Side-chain replacements in a nanobody against ribosomal protein bS20

The target is small ribosomal subunit protein bS20 from the Bacteroidota/Chlorobiota group: MPQHVSAEKRVRQTARRRARNRFNKVMMRNALKAVNTAATKDELAENIRQATRILDRLATKGLIHKNFAANRKSKMAHKLAAMAA

The starting binder is this nanobody, numbered sequentially along its chain: QVQLVESGGALVQPGGSLRLSCAASGFTLIPAVMRWYRQAPGKEREWVAGMFVFSGAASYEDSVKGRFTISRDDARNTVYLQMNSLKPEDTAVYYCNVIPYPVYWGQGTQVTVSS

Predicted starting complex, target first:
């Protein structure tokens, strides 16, 4: 485990990590936006599948809490059920 | 200002093929999701196809699966819809749409499939 990471190296590592985390969260936000703007049940079902993959991936990476991912998946499932064929 | 311009619509016979294009401009951000919709006279606009840009994952409405293919040109901010085995039921005005800018729509391009 590194004991002597220089301040300059630590700044660069933090910046890269923050940029990756922002990118992943933007990807998640846009997937959720696609769910929220879906016009048909078919579109909604496919967008939920993609958003679920992203939510599960980010929860596994620890970028979002498992409860946040579960809550969003539950909300999306209710939205799909309410948009009956 | 974001602009979307659809093109490539035409009159074709059943069984024919068309490739639709959507030229996008005015973006300062890379689109995340690219989508195609269609609207037949007297009907609501319906989803046809979508693509998540970063994963390349494409999805399609059931009635067009196997016949339509969504794709993009990374360099030109252009989305395509290759339509094969066209049926009269595919007759509609076709629109493209992008996330994160879902409120922007072009004028669409008319596809007519008739004998």
């Amino acid at each position: 485990m590194p004991q002597h990471v220089s301040a300059e190296k630590r700044v660069r590592q933090t910046a890269r990590r923050r940029a990756r985390n922002r990118f992943n969260k933007v990807m998640m936000r846009n997937a959720l936006k696609a769910v929220n703007t879906a016009a048909t049940k078919d579109e909604l079902a496919e967008n939920i599948r993609q958003a679920t993959r992203i939510l599960d991936r980010l929860a596994t990476k620890g970028l979002i809490h498992k409860n946040f991912a579960a809550n969003r998946k539950s909300k999306m499932a209710h939205k799909l059920a309410a948009m009956a064929a | 200002q974001v602009q979307l311009v659809e093109s490539g619509g035409a009159l074709v016979q059943p069984g024919g093929s068309l490739r639709l294009s959507c030229a996008a401009s005015g973006f300062t951000l890379i689109p995340a999701v690219m989508r195609w919709y269609r609207q037949a006279p007297g009907k609501e606009r319906e989803w046809v196809a979508g693509m998540f840009v970063f994963s390349g994952a494409a999805s399609y409405e059931d009635s067009v699966k196997g016949r339509f293919t969504i794709s993009r040109d990374d360099a030109r901010n252009t989305v395509y819809l290759q339509m094969n085995s066209l049926k009269p039921e595919d007759t509609a005005v076709y629109y493209c749409n992008v996330i994160p800018y879902p409120v922007y729509w072009g004028q669409g391009t008319q596809v007519t499939v008739s004998s």

All structures and binding effects described here are computed, not measured, and come from scoring the interfaces of predicted complexes.

The first variant carries V103A in CDR3 of the binder, and it is predicted to be neutral. Neither valine nor the smaller alanine makes a steady contact with the target, so the replacement removes no direct interaction. The starting design remains the template, the best design so far and the one on which the next variant is built.

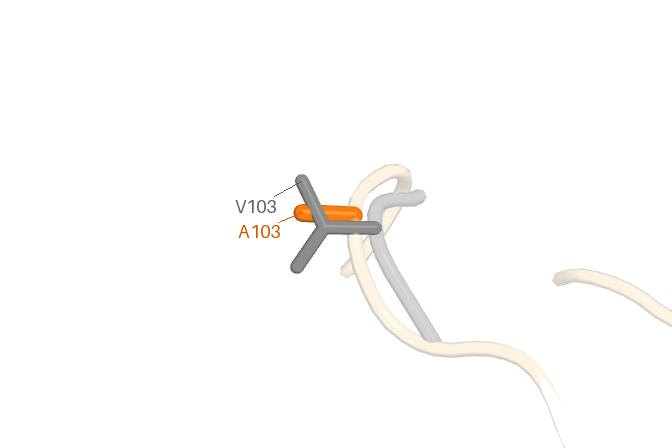
Close-up of V103A, with no target residue near enough to draw; in the close-ups the old side chain is gray, the new one orange and target residues blue. The close-ups each come from a single predicted structure, whose polar contacts are dashed; only those that persist from model to model count as bonds in the text.

R35S, in CDR1, is far inferior by the score. The binder's Arg35 forms a hydrogen bond to target Thr37 and a salt bridge with target Glu43. With serine, the prediction no longer places the nanobody on the target with confidence. Serine can form hydrogen bonds, but it is short and uncharged, and it probably cannot reach the partners that arginine does.

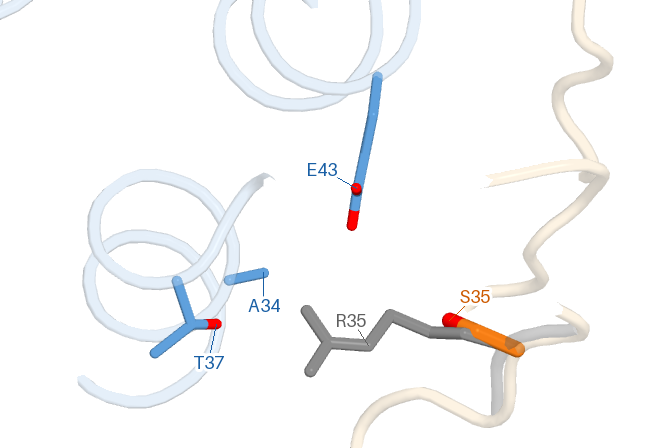
R35S laid onto the template's pose, with target Ala34, Thr37 and Glu43.

At the same position, R35L is predicted to be deleterious, though less severely. Leucine retains some of the hydrocarbon bulk of arginine but offers nothing polar to target Thr37 or Glu43, and the binding mode is again uncertain. Nonpolar bulk alone seems an inadequate substitute.

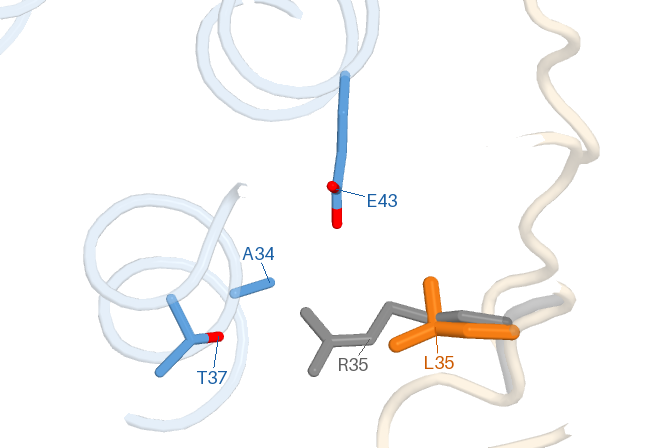
R35L superimposed on the template's pose, beside target Ala34, Thr37 and Glu43.

The CDR2 replacement F52L is inferior to the template by the score. The binder's Phe52 rests against target Ala31 and Gln50, whereas the leucine variant has no reliable placement. Leucine is also hydrophobic, so the result suggests that the size or flat face of the ring matters here.

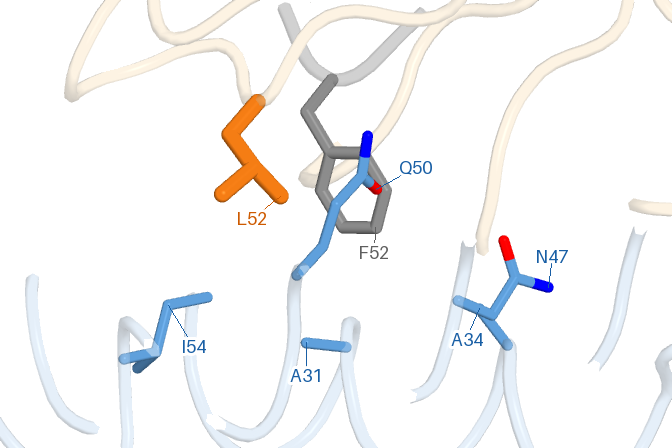
F52L among target Ala31, Ala34, Asn47, Gln50 and Ile54.

F54D, also in CDR2, is predicted to be strongly deleterious. The binder's Phe54 lies against target Phe23 and Met27, both hydrophobic, and with aspartate no dependable complex emerges. A likely reason is that a carboxylate must give up its water to sit on such a surface and finds no compensating partner there.

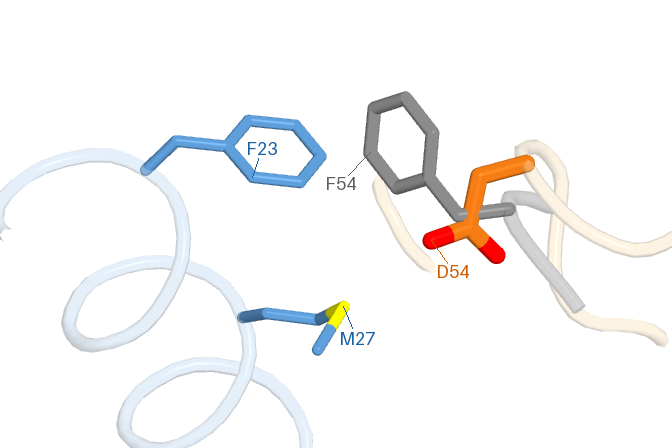
F54D laid onto the template's pose, with target Phe23 and Met27.

Back in CDR1, R35N is far inferior by the score. The amide of asparagine can donate hydrogen bonds, but it has neither the length nor the charge with which the binder's Arg35 engages target Thr37 and Glu43. The modelled pose becomes uncertain, so polarity by itself does not appear to suffice.

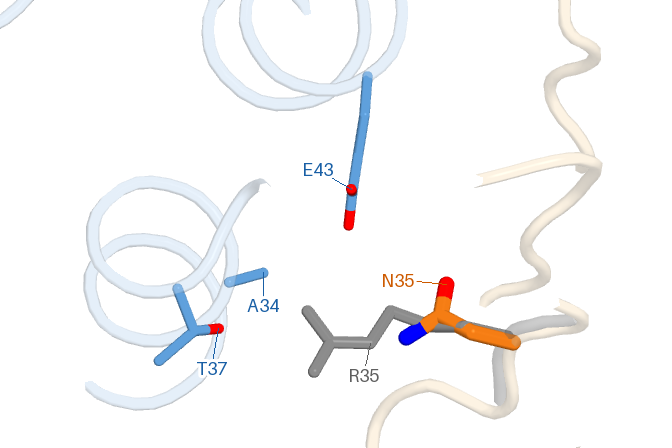
R35N placed in the template's pose, near target Ala34, Thr37 and Glu43.

For R35W, the predicted effect is strongly deleterious. Tryptophan is large and carries a hydrogen bond donor, yet it is rigid and cannot form a salt bridge with target Glu43. This variant also fails to settle into a trustworthy pose. Small, nonpolar, amide and aromatic side chains have all fallen short of arginine, which points to its combination of reach and positive charge.

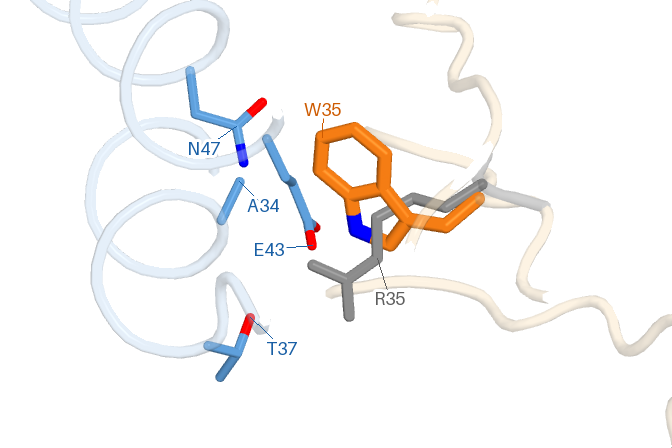
R35W laid onto the template's pose, with target Ala34, Thr37, Glu43 and Asn47.

The variant with F52D is far inferior by the score. A small, negatively charged side chain replaces the ring that covered target Ala31 and Gln50, and the prediction loses confidence in the complex. The variant probably suffers both from lost packing and from a charge in a spot suited to a nonpolar group.

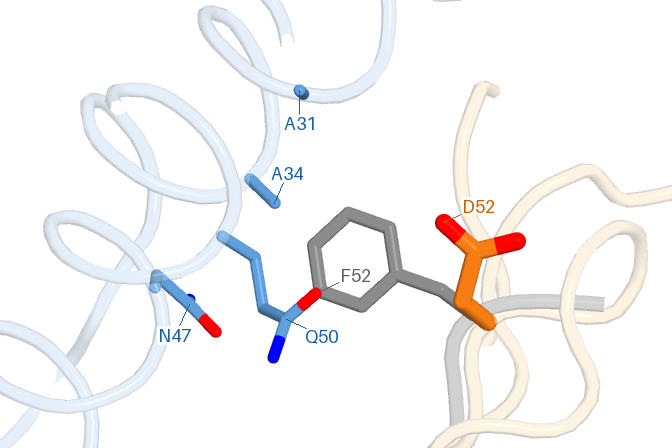
F52D superimposed on the template's pose, with target Ala31, Ala34, Asn47 and Gln50.

F52K puts the opposite charge there, and it too is predicted to be strongly deleterious. Lysine yields no convincing arrangement to replace the packing on target Ala31 and Gln50. Since both charges fare badly, the site seems to disfavor charge of either sign.

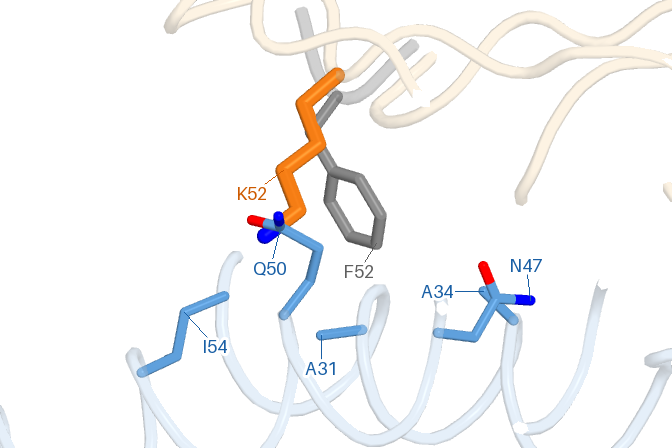
F52K in the template's pose, surrounded by target Ala31, Ala34, Asn47, Gln50 and Ile54.

F52V is inferior by the score, by a smaller margin than the charged replacements. Valine is presumably too short to cover target Ala31 and Gln50 as the ring does, and its pose is unreliable. The order at binder position 52 is thus phenylalanine first, the aliphatic residues next and the charged ones last. The template is still the starting design.

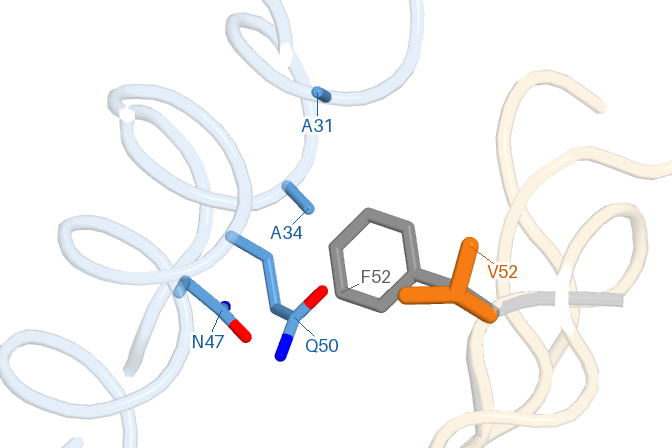
F52V laid onto the template's pose, with target Ala31, Ala34, Asn47 and Gln50.

M34L, in CDR1, is predicted to be beneficial. Neither methionine nor leucine at this position touches the target steadily, but the contacts around it shift: the binder's Val33 gains packing against target Ala34, while its Pro102 loses contact with target Thr37. This position usually points into the core of a nanobody, so leucine may act by adjusting how the neighboring loop sits. The M34L variant becomes the template.

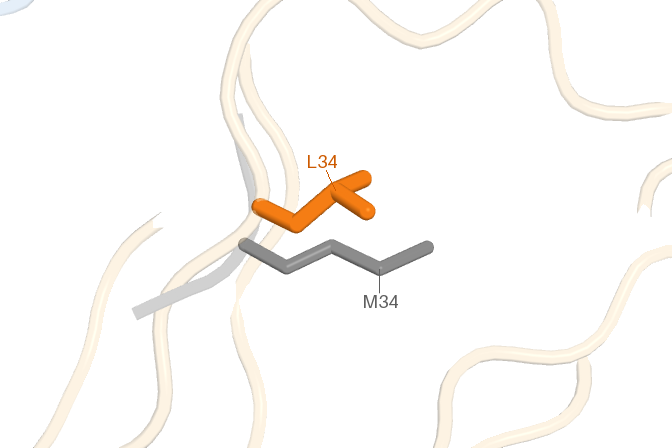
Close-up of M34L, which has no target residue close enough to be shown.

The double replacement I30G/A57G, spanning CDR1 and CDR2, is superior to that template by the score. Binder position 30 has no steady target contact before or after, and position 57 only grazes target Gln50 and Arg53 as either alanine or glycine. Nearby, the binder's Ser55 gains packing on target Ile54 and a backbone hydrogen bond to target Arg57, while its Phe54 leaves target Met27. Glycine permits backbone angles that other residues resist, which may let the loops settle differently. Neither replacement is tested alone, so the credit cannot be divided. Both are carried forward, making the template I30G/M34L/A57G.

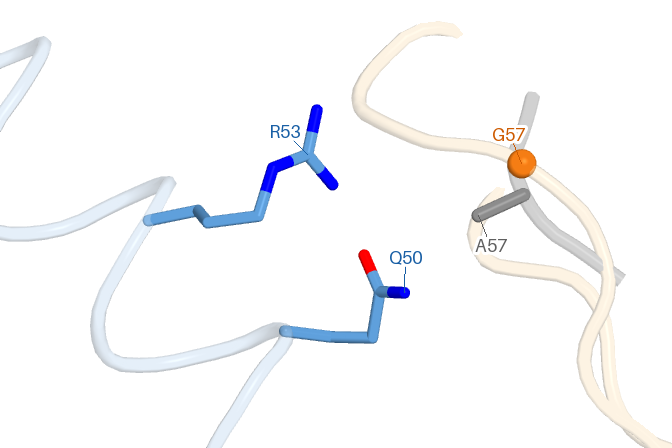
The A57G replacement, with target Gln50 and Arg53.

In CDR3, I99G is predicted to be strongly deleterious. The binder's Ile99 nestles against target Asn30, Lys33 and Ala34, and with glycine the nanobody has no well-defined position on the target. Unlike the preceding glycines, this one removes a side chain that packs directly at the interface. It probably leaves a gap and may also loosen the loop.

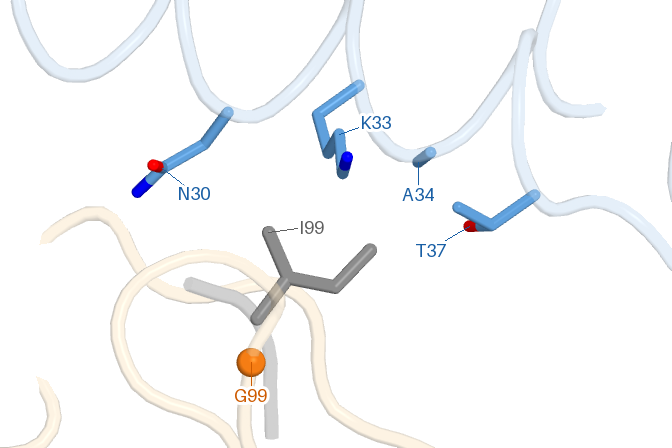
I99G with target Asn30, Lys33, Ala34 and Thr37.

F54W comes out about level with the template by the score. The binder's Phe54 here contacts target Phe23, whereas tryptophan lies against target Met27, Ala31 and Ile54. In exchange, the binder's Pro31 loses its packing on target Met27, and its Ser55 loses its contacts with target Ile54 and Arg57. The gains and losses plausibly cancel. This position tolerates a larger aromatic ring where it earlier did not tolerate aspartate, but the replacement is not kept.

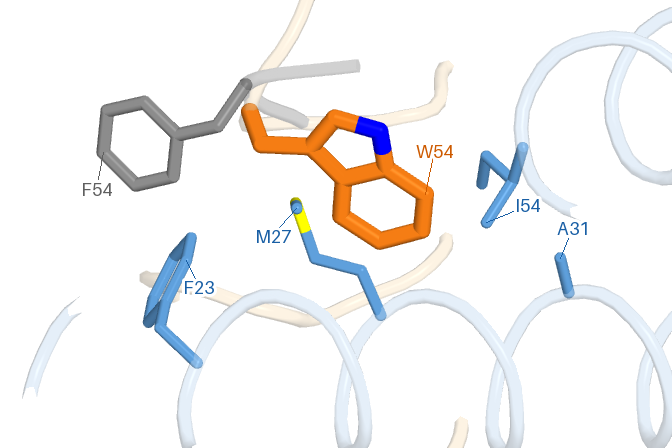
F54W with target Phe23, Met27, Ala31 and Ile54.

I99Y is far inferior by the score. Tyrosine only brushes target Asn30, Lys33, Ala34 and Thr37, where isoleucine packed against the first three. The binder's Pro100 also loses its backbone hydrogen bond to target Lys33, and its Ser55 parts from target Ile54 and Arg57, although its Phe54 regains target Met27. Taken with the glycine result, this suggests a space that fits a medium-sized, branched side chain and accommodates neither a void nor a long ring.

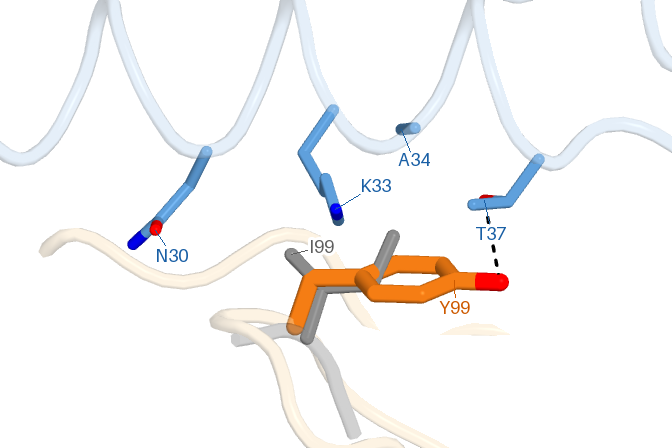
I99Y with target Asn30, Lys33, Ala34 and Thr37.

One position along CDR3, P100I is predicted to be deleterious. The binder's Pro100 lies against target Asn30 and makes a backbone hydrogen bond to target Lys33. Isoleucine makes only glancing contact with that asparagine and lacks the hydrogen bond. Proline restricts the backbone, so its likely role is to hold the loop in a shape that presents a carbonyl to the lysine.

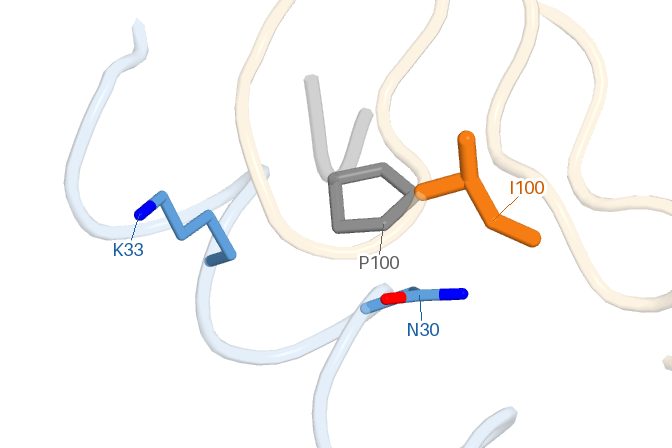
P100I with target Asn30 and Lys33.

The CDR1 replacement P31T is predicted to be neutral. Threonine reproduces the contacts of the binder's Pro31, packing on target Phe23, Val26 and Met27 and keeping a backbone hydrogen bond to target Asn30. Elsewhere, the binder's Phe54 picks up target Met27, while its Ser55 gives up target Ile54 and Arg57. Another compact side chain can apparently do the work of this proline, but with no gain the template stays as it is.

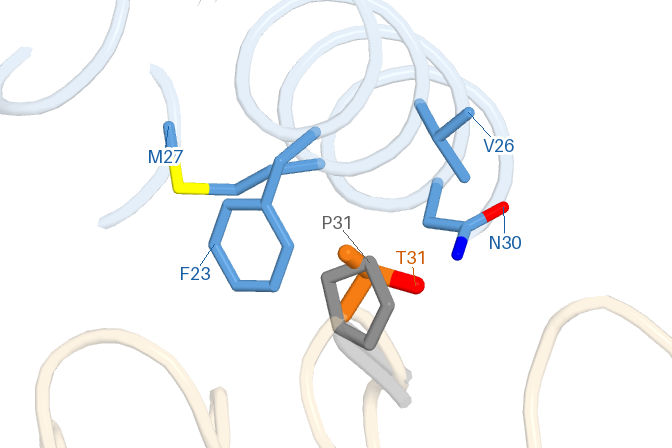
P31T with target Phe23, Val26, Met27 and Asn30.

V103A, now made on the I30G/M34L/A57G template, is far superior by the score. Binder position 103 still has no steady contact with the target, and the contact changes appear in CDR2. The binder's Val53 gains packing on target Phe23 and Met27, its Phe54 moves from target Phe23 to target Arg53, and its Ser55 loses target Ile54 and Arg57. The contacts do not explain how a CDR3 replacement brings this about. The same replacement was neutral in the starting design, so its predicted effect depends on the rest of the sequence, and it is now kept.

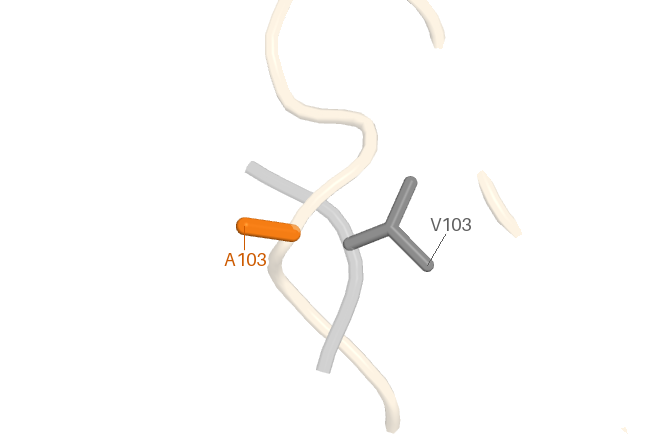
V103A on the I30G/M34L/A57G template, with no target residue near enough to draw.

The best design overall is I30G/M34L/A57G/V103A, which is far superior to the starting design by the score and has a confidently predicted interface. Its sequence is: QVQLVESGGALVQPGGSLRLSCAASGFTLGPAVLRWYRQAPGKEREWVAGMFVFSGGASYEDSVKGRFTISRDDARNTVYLQMNSLKPEDTAVYYCNVIPYPAYWGQGTQVTVSS

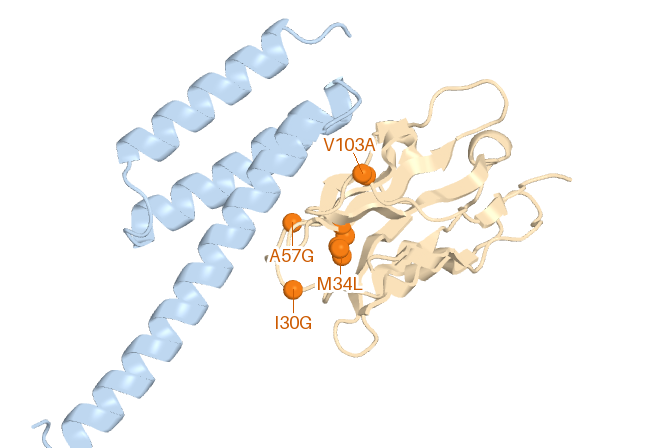
The whole final complex, with the target in pale blue, the binder in pale orange and the side chains that differ from the start as orange spheres.

On this largely helical face of bS20, the predictions favor a binder that keeps a few well-fitted side chains. Binder position 35 calls for arginine, which reaches target Thr37 and Glu43, and every uncharged substitute tried there is predicted to be deleterious. Position 52 favors phenylalanine, which in the final model lies against target Ala31, Ala34, Asn47 and Gln50; smaller aliphatic residues and especially charges are best avoided. Position 99 favors isoleucine over glycine or tyrosine for packing on target Asn30, Lys33 and Ala34, and position 100 favors proline with its backbone hydrogen bond to target Lys33.

Other positions allow some latitude. The hydrophobic patch of target Phe23, Val26 and Met27 is covered by the binder's Pro31 and Val53, with threonine an acceptable alternative at 31. Binder position 54, which ends up against target Gln50, Arg53 and Ile54, accepted either aromatic ring in earlier templates but not aspartate. In the framework, the binder's Tyr37 forms a hydrogen bond to target Glu43, its Trp47 lies on target Asp42, Glu43 and Glu46, and its Glu61 sits near the like charge of target Asp42, though none of these was varied.

Every retained replacement lies at a position with little or no direct target contact, and each gives a smaller or similarly sized side chain. The predictions therefore favor preserving the arginine and the closely fitted packing residues while varying the positions that support the loops, judging each replacement in the sequence where it will be used.